# Side-chain swaps in a minibinder against an Acinetobacter antibiotic biosynthesis monooxygenase

Target monooxygenase: MYIVIFKATIRQLDSTYTEMAQKLRDKAIDQYHCVKFEACCENDFEIALSYWNSLEDIQRWQQDAEHLVAQHLGKEKWYQHFNIEICKIERTYSSTNRL

Starting binder, 80 residues: GNAFGNFDITEEEYQELLAAASEEGRERLILMRDFFEENADLGLSPEQRAQIYSIFFEKMGMSPDEARARAQAIVEANNQ

The two are predicted to dock like this:
């Protein structure tokens, strides 16, 4: 399994940001086989995590027209700086709630 | 970096769009042109280019159907 780690320092969000971000999240899951998407923001810092079974699906997602436009708007307007890392998950450990 | 090398709108048409646009519409037109100039290395297909134009035209206030039709016409005229 692979994880795409997006980190950004927010410069200025506009009225289109929330709508585009929601559309992209849904599209990644529904059309590009993204397994899970998680995001949080604290002050001006945003982290978004997406989980994938294959690098090929990530590559197809990276070529999506709406994704490319959103990345361009992020570079030009929304973010002061962003970083993207594509990692392979070597191990997973989790807890399970008991009923 | 390097422009796509095929911003499919002529300079004359681009200036006409800028002149007719609201302040927000002008910003979106500038971002649209900048997108194609900065992403030339992506090897985008005509279909992908049309989708990108359509996204920007909708943000300028066109209906989805009008935006798609205009975007397709622009890309088809340039790729013949």

The site centred on a helical stretch of the target, where nonpolar Ala65, Leu68, Val69 and Leu73 lay beside His72 and charged Lys75, Glu76 and Lys77. Binder helix 2 covered His72 and the charged end, while helix 3 covered Ala65 and Val69.

All structures and effects on binding were computed predictions, not measurements. Each round altered the template, meaning the best binder so far.

## Round 1: Leu31 to Lys, Phe35 to Leu, Gln51 to Tyr, Ile55 to Trp

Given these swaps, the binder was predicted to bind far worse. In the template, Leu31 and Phe35 flanked target His72, while Gln51 and Ile55 met target Ala65. The variant could not be placed reliably, so lost nonpolar packing and added bulk both remained possible causes.

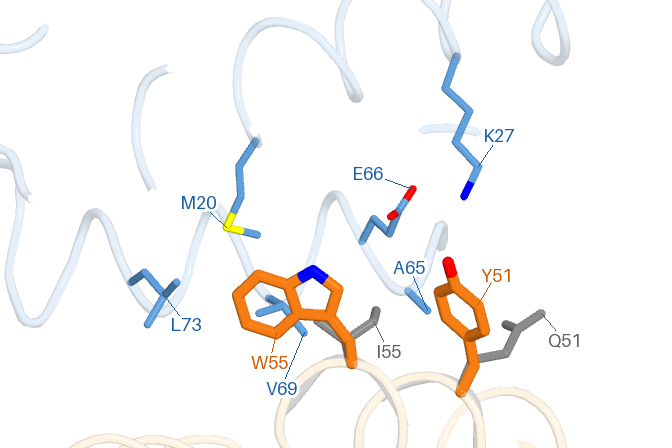
Ile55 to Trp and Gln51 to Tyr overlaid on the template's pose near target Ala65 and Val69, with old side chains gray, new ones orange and target residues blue. Only one of the repeated predictions is pictured each time, with dashes for its possible hydrogen bonds; the text counts only contacts that most of the models share.

## Round 2: Glu27 to Asp, Gln48 to Tyr

Grafting this pair onto the template loosened its predicted grip. Asp27 kept the salt bridge to target Lys77. Tyr48 kept the hydrogen bond to the target's Gln63 backbone and added contacts with Ala65 and Leu68. Binder Phe35 gained target Val69, but binder Leu42 lost target Leu68, suggesting that the ring displaced useful packing.

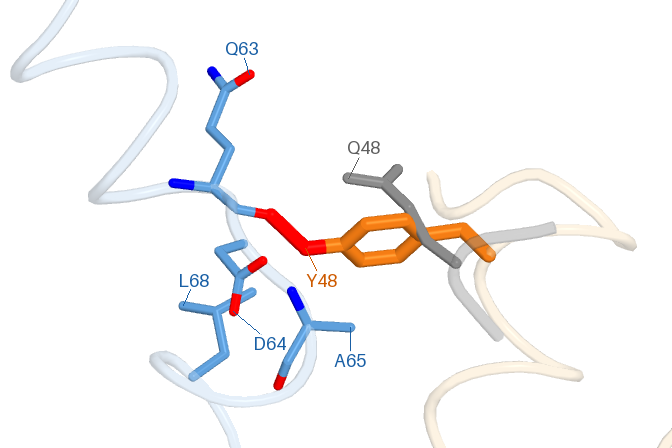
Gln48 to Tyr beside target Gln63, Ala65 and Leu68.

## Round 3: Glu27 to Asp, Asp34 to Leu, Glu38 to Ile, Leu44 to Phe

These swaps sharply lowered computed affinity. No dependable pose emerged. Removing Asp34 and Glu38 took negative charge away from target Glu76, but also sacrificed Glu38's salt bridge to target Lys75. Greasy replacements may have suited this polar edge poorly, though no swap was isolated.

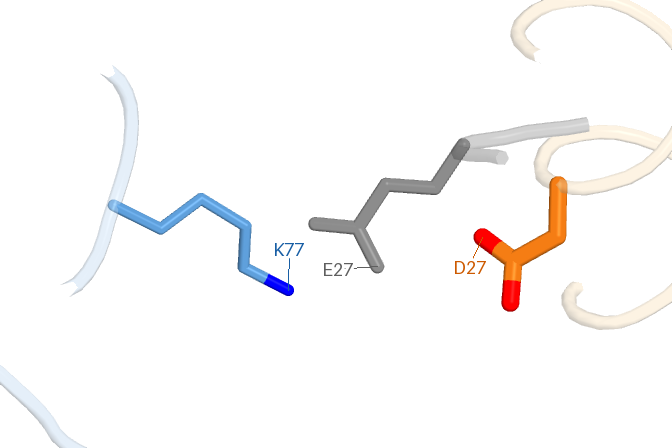
Glu27 to Asp overlaid on the template's pose near target Lys77.

## Round 4: Ile52 to Trp, Lys59 to Ser

With this pair, the binder was expected to bind far worse. Ile52 had rested on target Ala65 and Val69, and Lys59 on target Met20. Tryptophan may have been too large for that close fit, but the variant's position was too uncertain to tell.

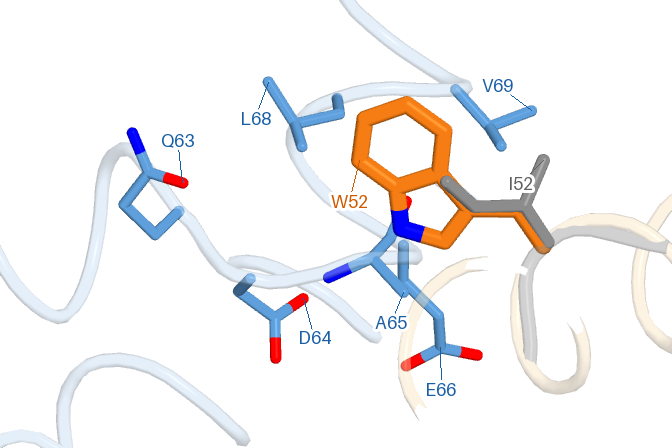
Ile52 to Trp overlaid on the template's pose near target Ala65, Leu68 and Val69.

## Round 5: Leu31 to Lys, Glu38 to Asp, Gln48 to Ile, Lys59 to Arg

Adding these swaps greatly weakened the modelled grip. Lys31 put charge where leucine had covered target Leu73, and the Ile48 side chain could not hydrogen-bond to target Gln63. Without a trustworthy complex, either explanation was conjecture.

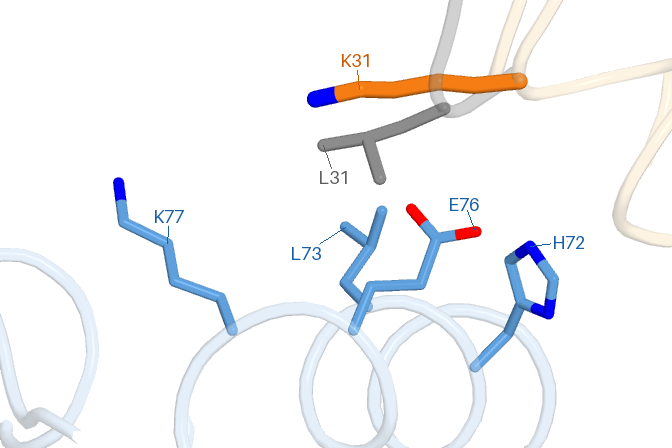
Leu31 to Lys near target His72, Leu73, Glu76 and Lys77.

## Round 6: Leu44 to Gln

This single swap cut predicted affinity steeply. Leu44, in a binder loop, had only grazed target Gln63 and Leu68, and the variant had no reliable pose. Such faint contacts did not explain the loss; perhaps leucine helped hold the two binding helices in position.

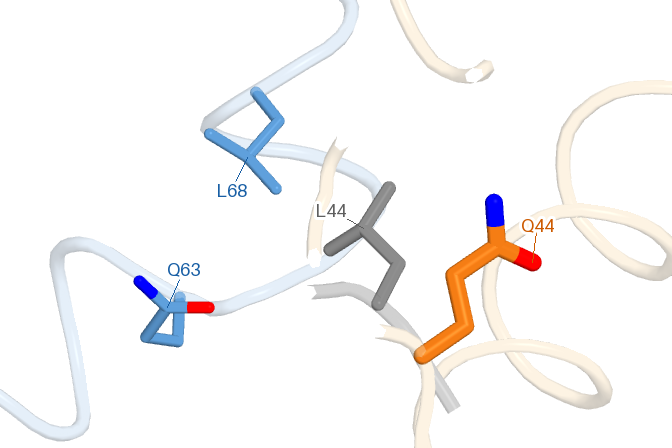
Leu44 to Gln overlaid on the template's pose near target Gln63 and Leu68.

## Round 7: Leu31 to Glu, Glu38 to Gln

Given these swaps, the binder was predicted to bind better. Glu31 gave up leucine's packing on target Leu73 and Glu76 and took over the salt bridge to target Lys77 from binder Glu27. Gln38 lost the bridge to target Lys75 but lay against His72 and hydrogen-bonded to Glu76, plausibly relieving repulsion between acids. Binder Asp34 and Asn39 also gained hydrogen bonds to target His72. Both swaps entered the template.

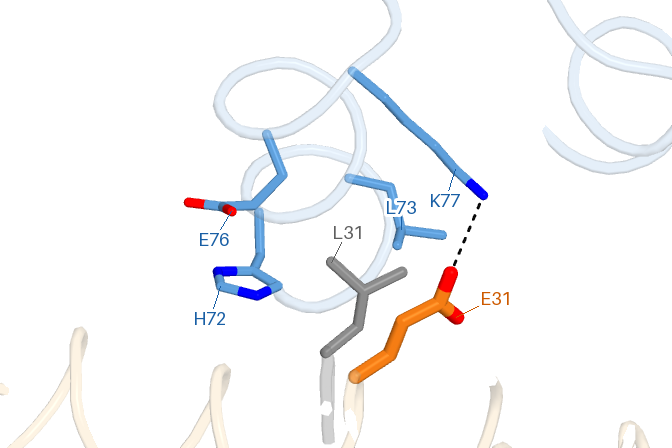
Leu31 to Glu beside target Leu73, Glu76 and Lys77.

## Round 8: Lys59 to Leu

Grafting in Lys59 to Leu tightened the predicted grip. This helix 3 position shifted from target Met20 to Thr16, where a compact, uncharged side chain may have been easier to bury. The gain came although binder Asp34 and Asn39 lost their new hydrogen bonds. Leu59 was carried forward.

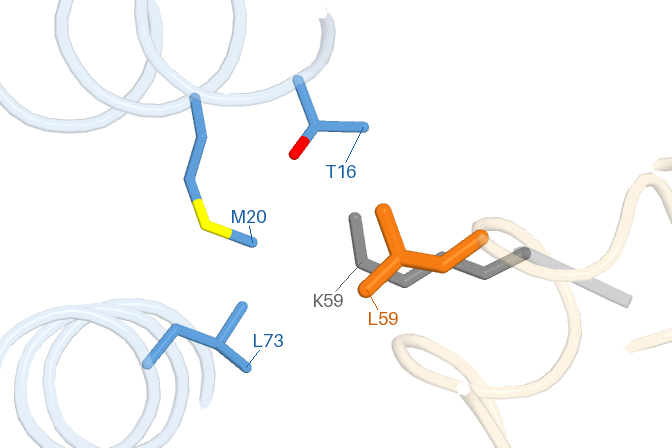
Lys59 to Leu near target Thr16, Met20 and Leu73.

## Round 9: Ile55 to Val, Phe56 to Leu

Together these swaps lowered computed affinity. Both smaller residues kept their partners, including target Val69. Nearby, binder Ile52 and Leu59 gained contacts while Leu42, Gln48 and Gln51 lost theirs, suggesting that a thinner helix 3 face settled less favourably.

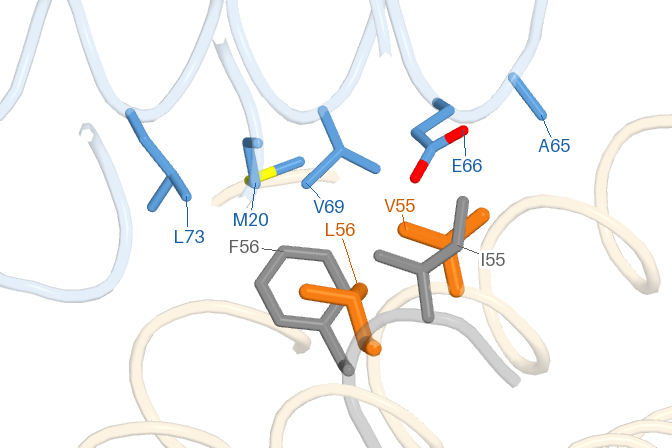
Ile55 to Val and Phe56 to Leu near target Ala65, Glu66 and Val69.

## Round 10: Glu27 to Arg, Phe35 to Leu, Gln48 to Ile, Ile52 to Lys

With these swaps, the binder was expected to bind far worse. Its placement was unresolved. Arg27 reversed a charge that had paired with target Lys77, Leu35 removed the ring against target His72, and Lys52 brought charge to a nonpolar contact. Any of the swaps could have contributed.

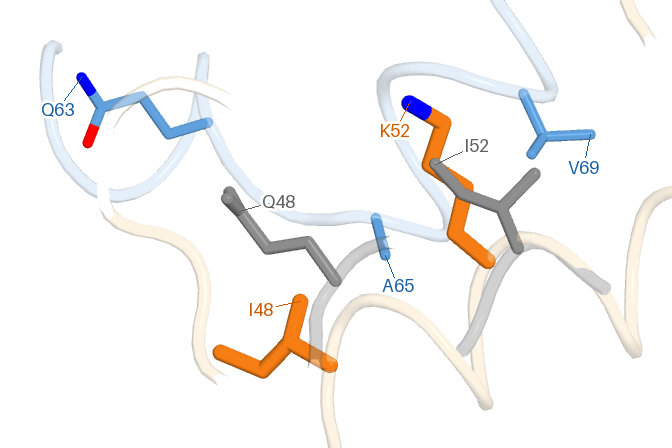
Ile52 to Lys and Gln48 to Ile near target Gln63, Ala65 and Val69.

## Round 11: Asp34 to Ile

Putting Asp34 to Ile on the template loosened its modelled grip. Aspartate had scarcely reached target His72, whereas isoleucine packed against it. The added contact did not explain the decline, though a polar residue may have suited this edge better.

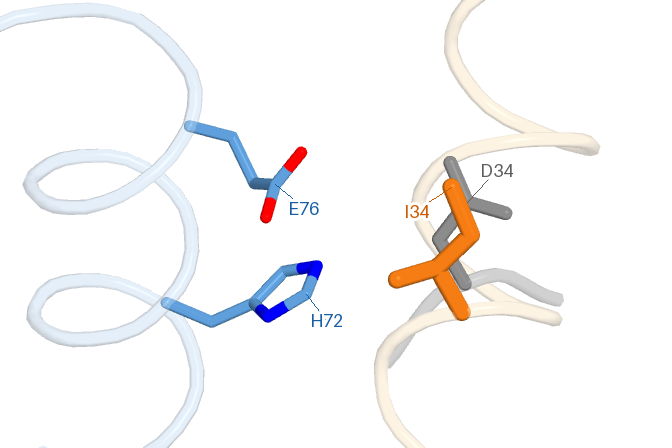
Asp34 to Ile beside target His72 and Glu76.

## Round 12: Asn79 to Ser

This swap left predicted affinity about the same. Neither residue, on binder helix 4, made a lasting target contact, and the template kept Asn79.

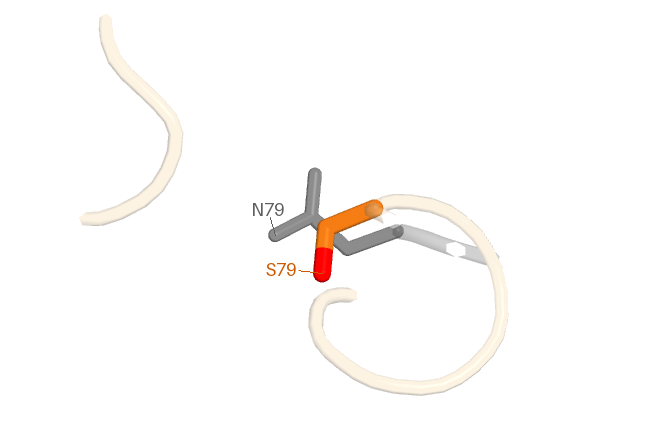
Asn79 to Ser, with no target residue close enough to draw.

## Round 13: Asn2 to Arg, Glu31 to Leu, Asp34 to Ser, Ala71 to Gly

Given these swaps, the binder was predicted to bind better, and it became the template. Restored Leu31 traded the salt bridge to target Lys77 for packing on Glu76, keeping the His72 and Leu73 contacts that Glu31 had by then acquired. Small, neutral Ser34 hydrogen-bonded to target His72, and binder Gln38 gained a hydrogen bond to target Lys75. Arg2 and Gly71 had no stable target contacts, so the helix 2 swaps were the likelier contributors, though neither was tested alone.

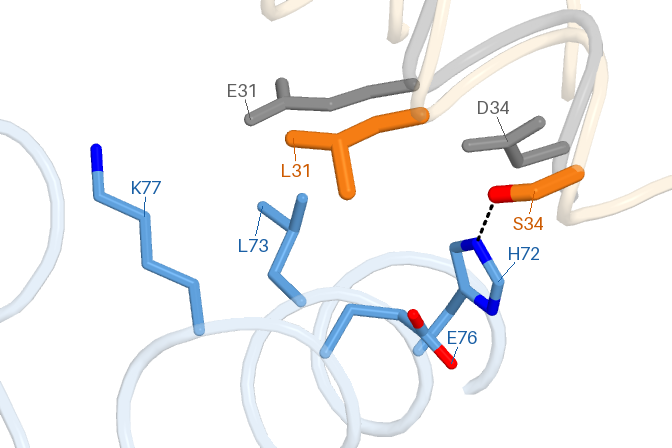
Glu31 to Leu and Asp34 to Ser near target His72, Leu73, Glu76 and Lys77.

## Round 14: Arg28 to Lys, Phe35 to Met, Asn39 to Ser, Ile52 to Phe

Grafting on this set greatly loosened the predicted grip. No convincing complex resulted. Phe35 had covered target Leu68 and His72, and Ile52 target Ala65 and Val69, so reshaping both may have spoiled the central fit.

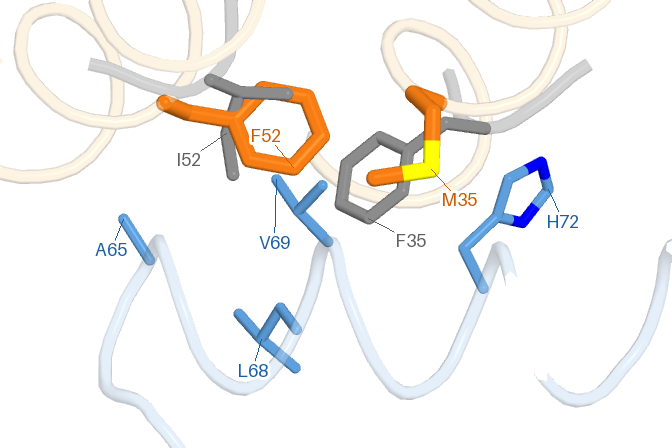
Phe35 to Met and Ile52 to Phe near target Ala65, Leu68, Val69 and His72.

## Round 15: Phe35 to Trp, Leu44 to Met

This pair reduced computed affinity. Trp35 preserved phenylalanine's contacts with target Leu68 and His72, but binder positions 42 and 44 both lost touch with Leu68. Either the larger ring or the altered loop could have eased that region away.

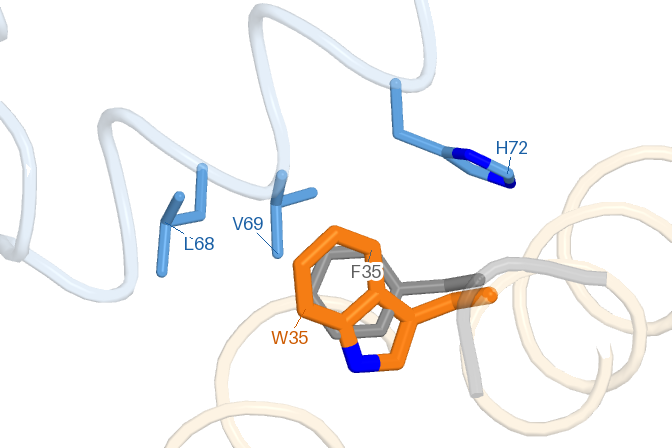
Phe35 to Trp beside target Leu68, Val69 and His72.

## Round 16: Phe35 to Val, Phe56 to Trp

With this pair, the binder was expected to bind far worse. Val35 still touched target His72 but lost the backbone hydrogen bond to it and the packing on Leu68. Trp56 kept target Val69 and reached Leu73, which binder Leu31 lost. Valine was probably too short, and tryptophan may have crowded Leu31.

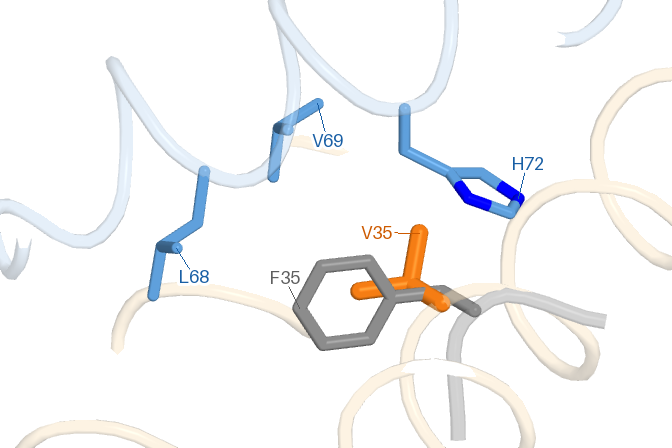
Phe35 to Val beside target Leu68, Val69 and His72.

## Round 17: Arg28 to Glu, Ile55 to Tyr

Adding these swaps left the modelled grip essentially unchanged. Arg28 had paired with target Asp14 while sitting near like-charged Lys77. Glu28 bridged to Lys77 instead, but binder Glu27 lost its own bridge, so the changes may have cancelled. Tyr55 kept isoleucine's partners. Neither swap was retained.

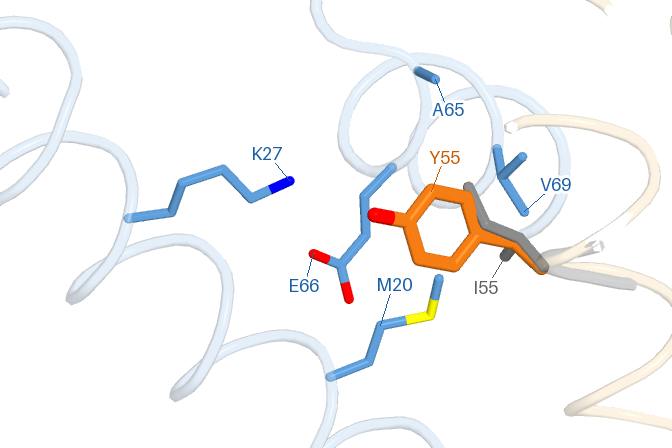
Ile55 to Tyr near target Ala65, Glu66 and Val69.

## The resulting binder

The round 13 design was best overall, with far better predicted binding than the start. It carried Asn2 to Arg, Asp34 to Ser, Glu38 to Gln, Lys59 to Leu and Ala71 to Gly.

Final sequence: GRAFGNFDITEEEYQELLAAASEEGRERLILMRSFFEQNADLGLSPEQRAQIYSIFFELMGMSPDEARARGQAIVEANNQ

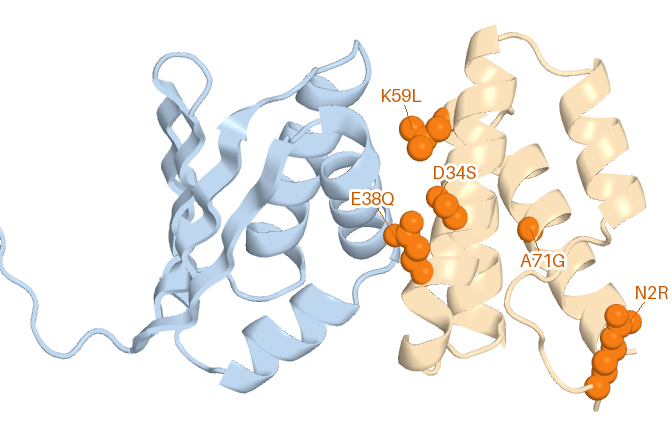
The final complex, with the target pale blue, the binder pale orange and changed side chains as orange spheres.

## What the target wanted

The predictions favored a closely fitted nonpolar core. On helix 2, that meant Leu31 on target Leu73, Phe35 on target Leu68 and His72, and Leu42 on target Leu68. On helix 3, it meant Ile52, Ile55 and Phe56 around target Val69, with Leu59 on target Thr16. At the polar edge, they favored neutral hydrogen-bonding residues, Ser34 and Gln38, over acids near target Glu76, with an acid such as Glu27 facing target Lys77.

They disfavored isoleucine at binder position 34 and glutamine in place of loop Leu44. Every variant replacing binder Phe35, Gln48, Ile52 or Phe56 also fared worse, although always alongside other swaps. Added contacts alone did not ensure better predicted binding.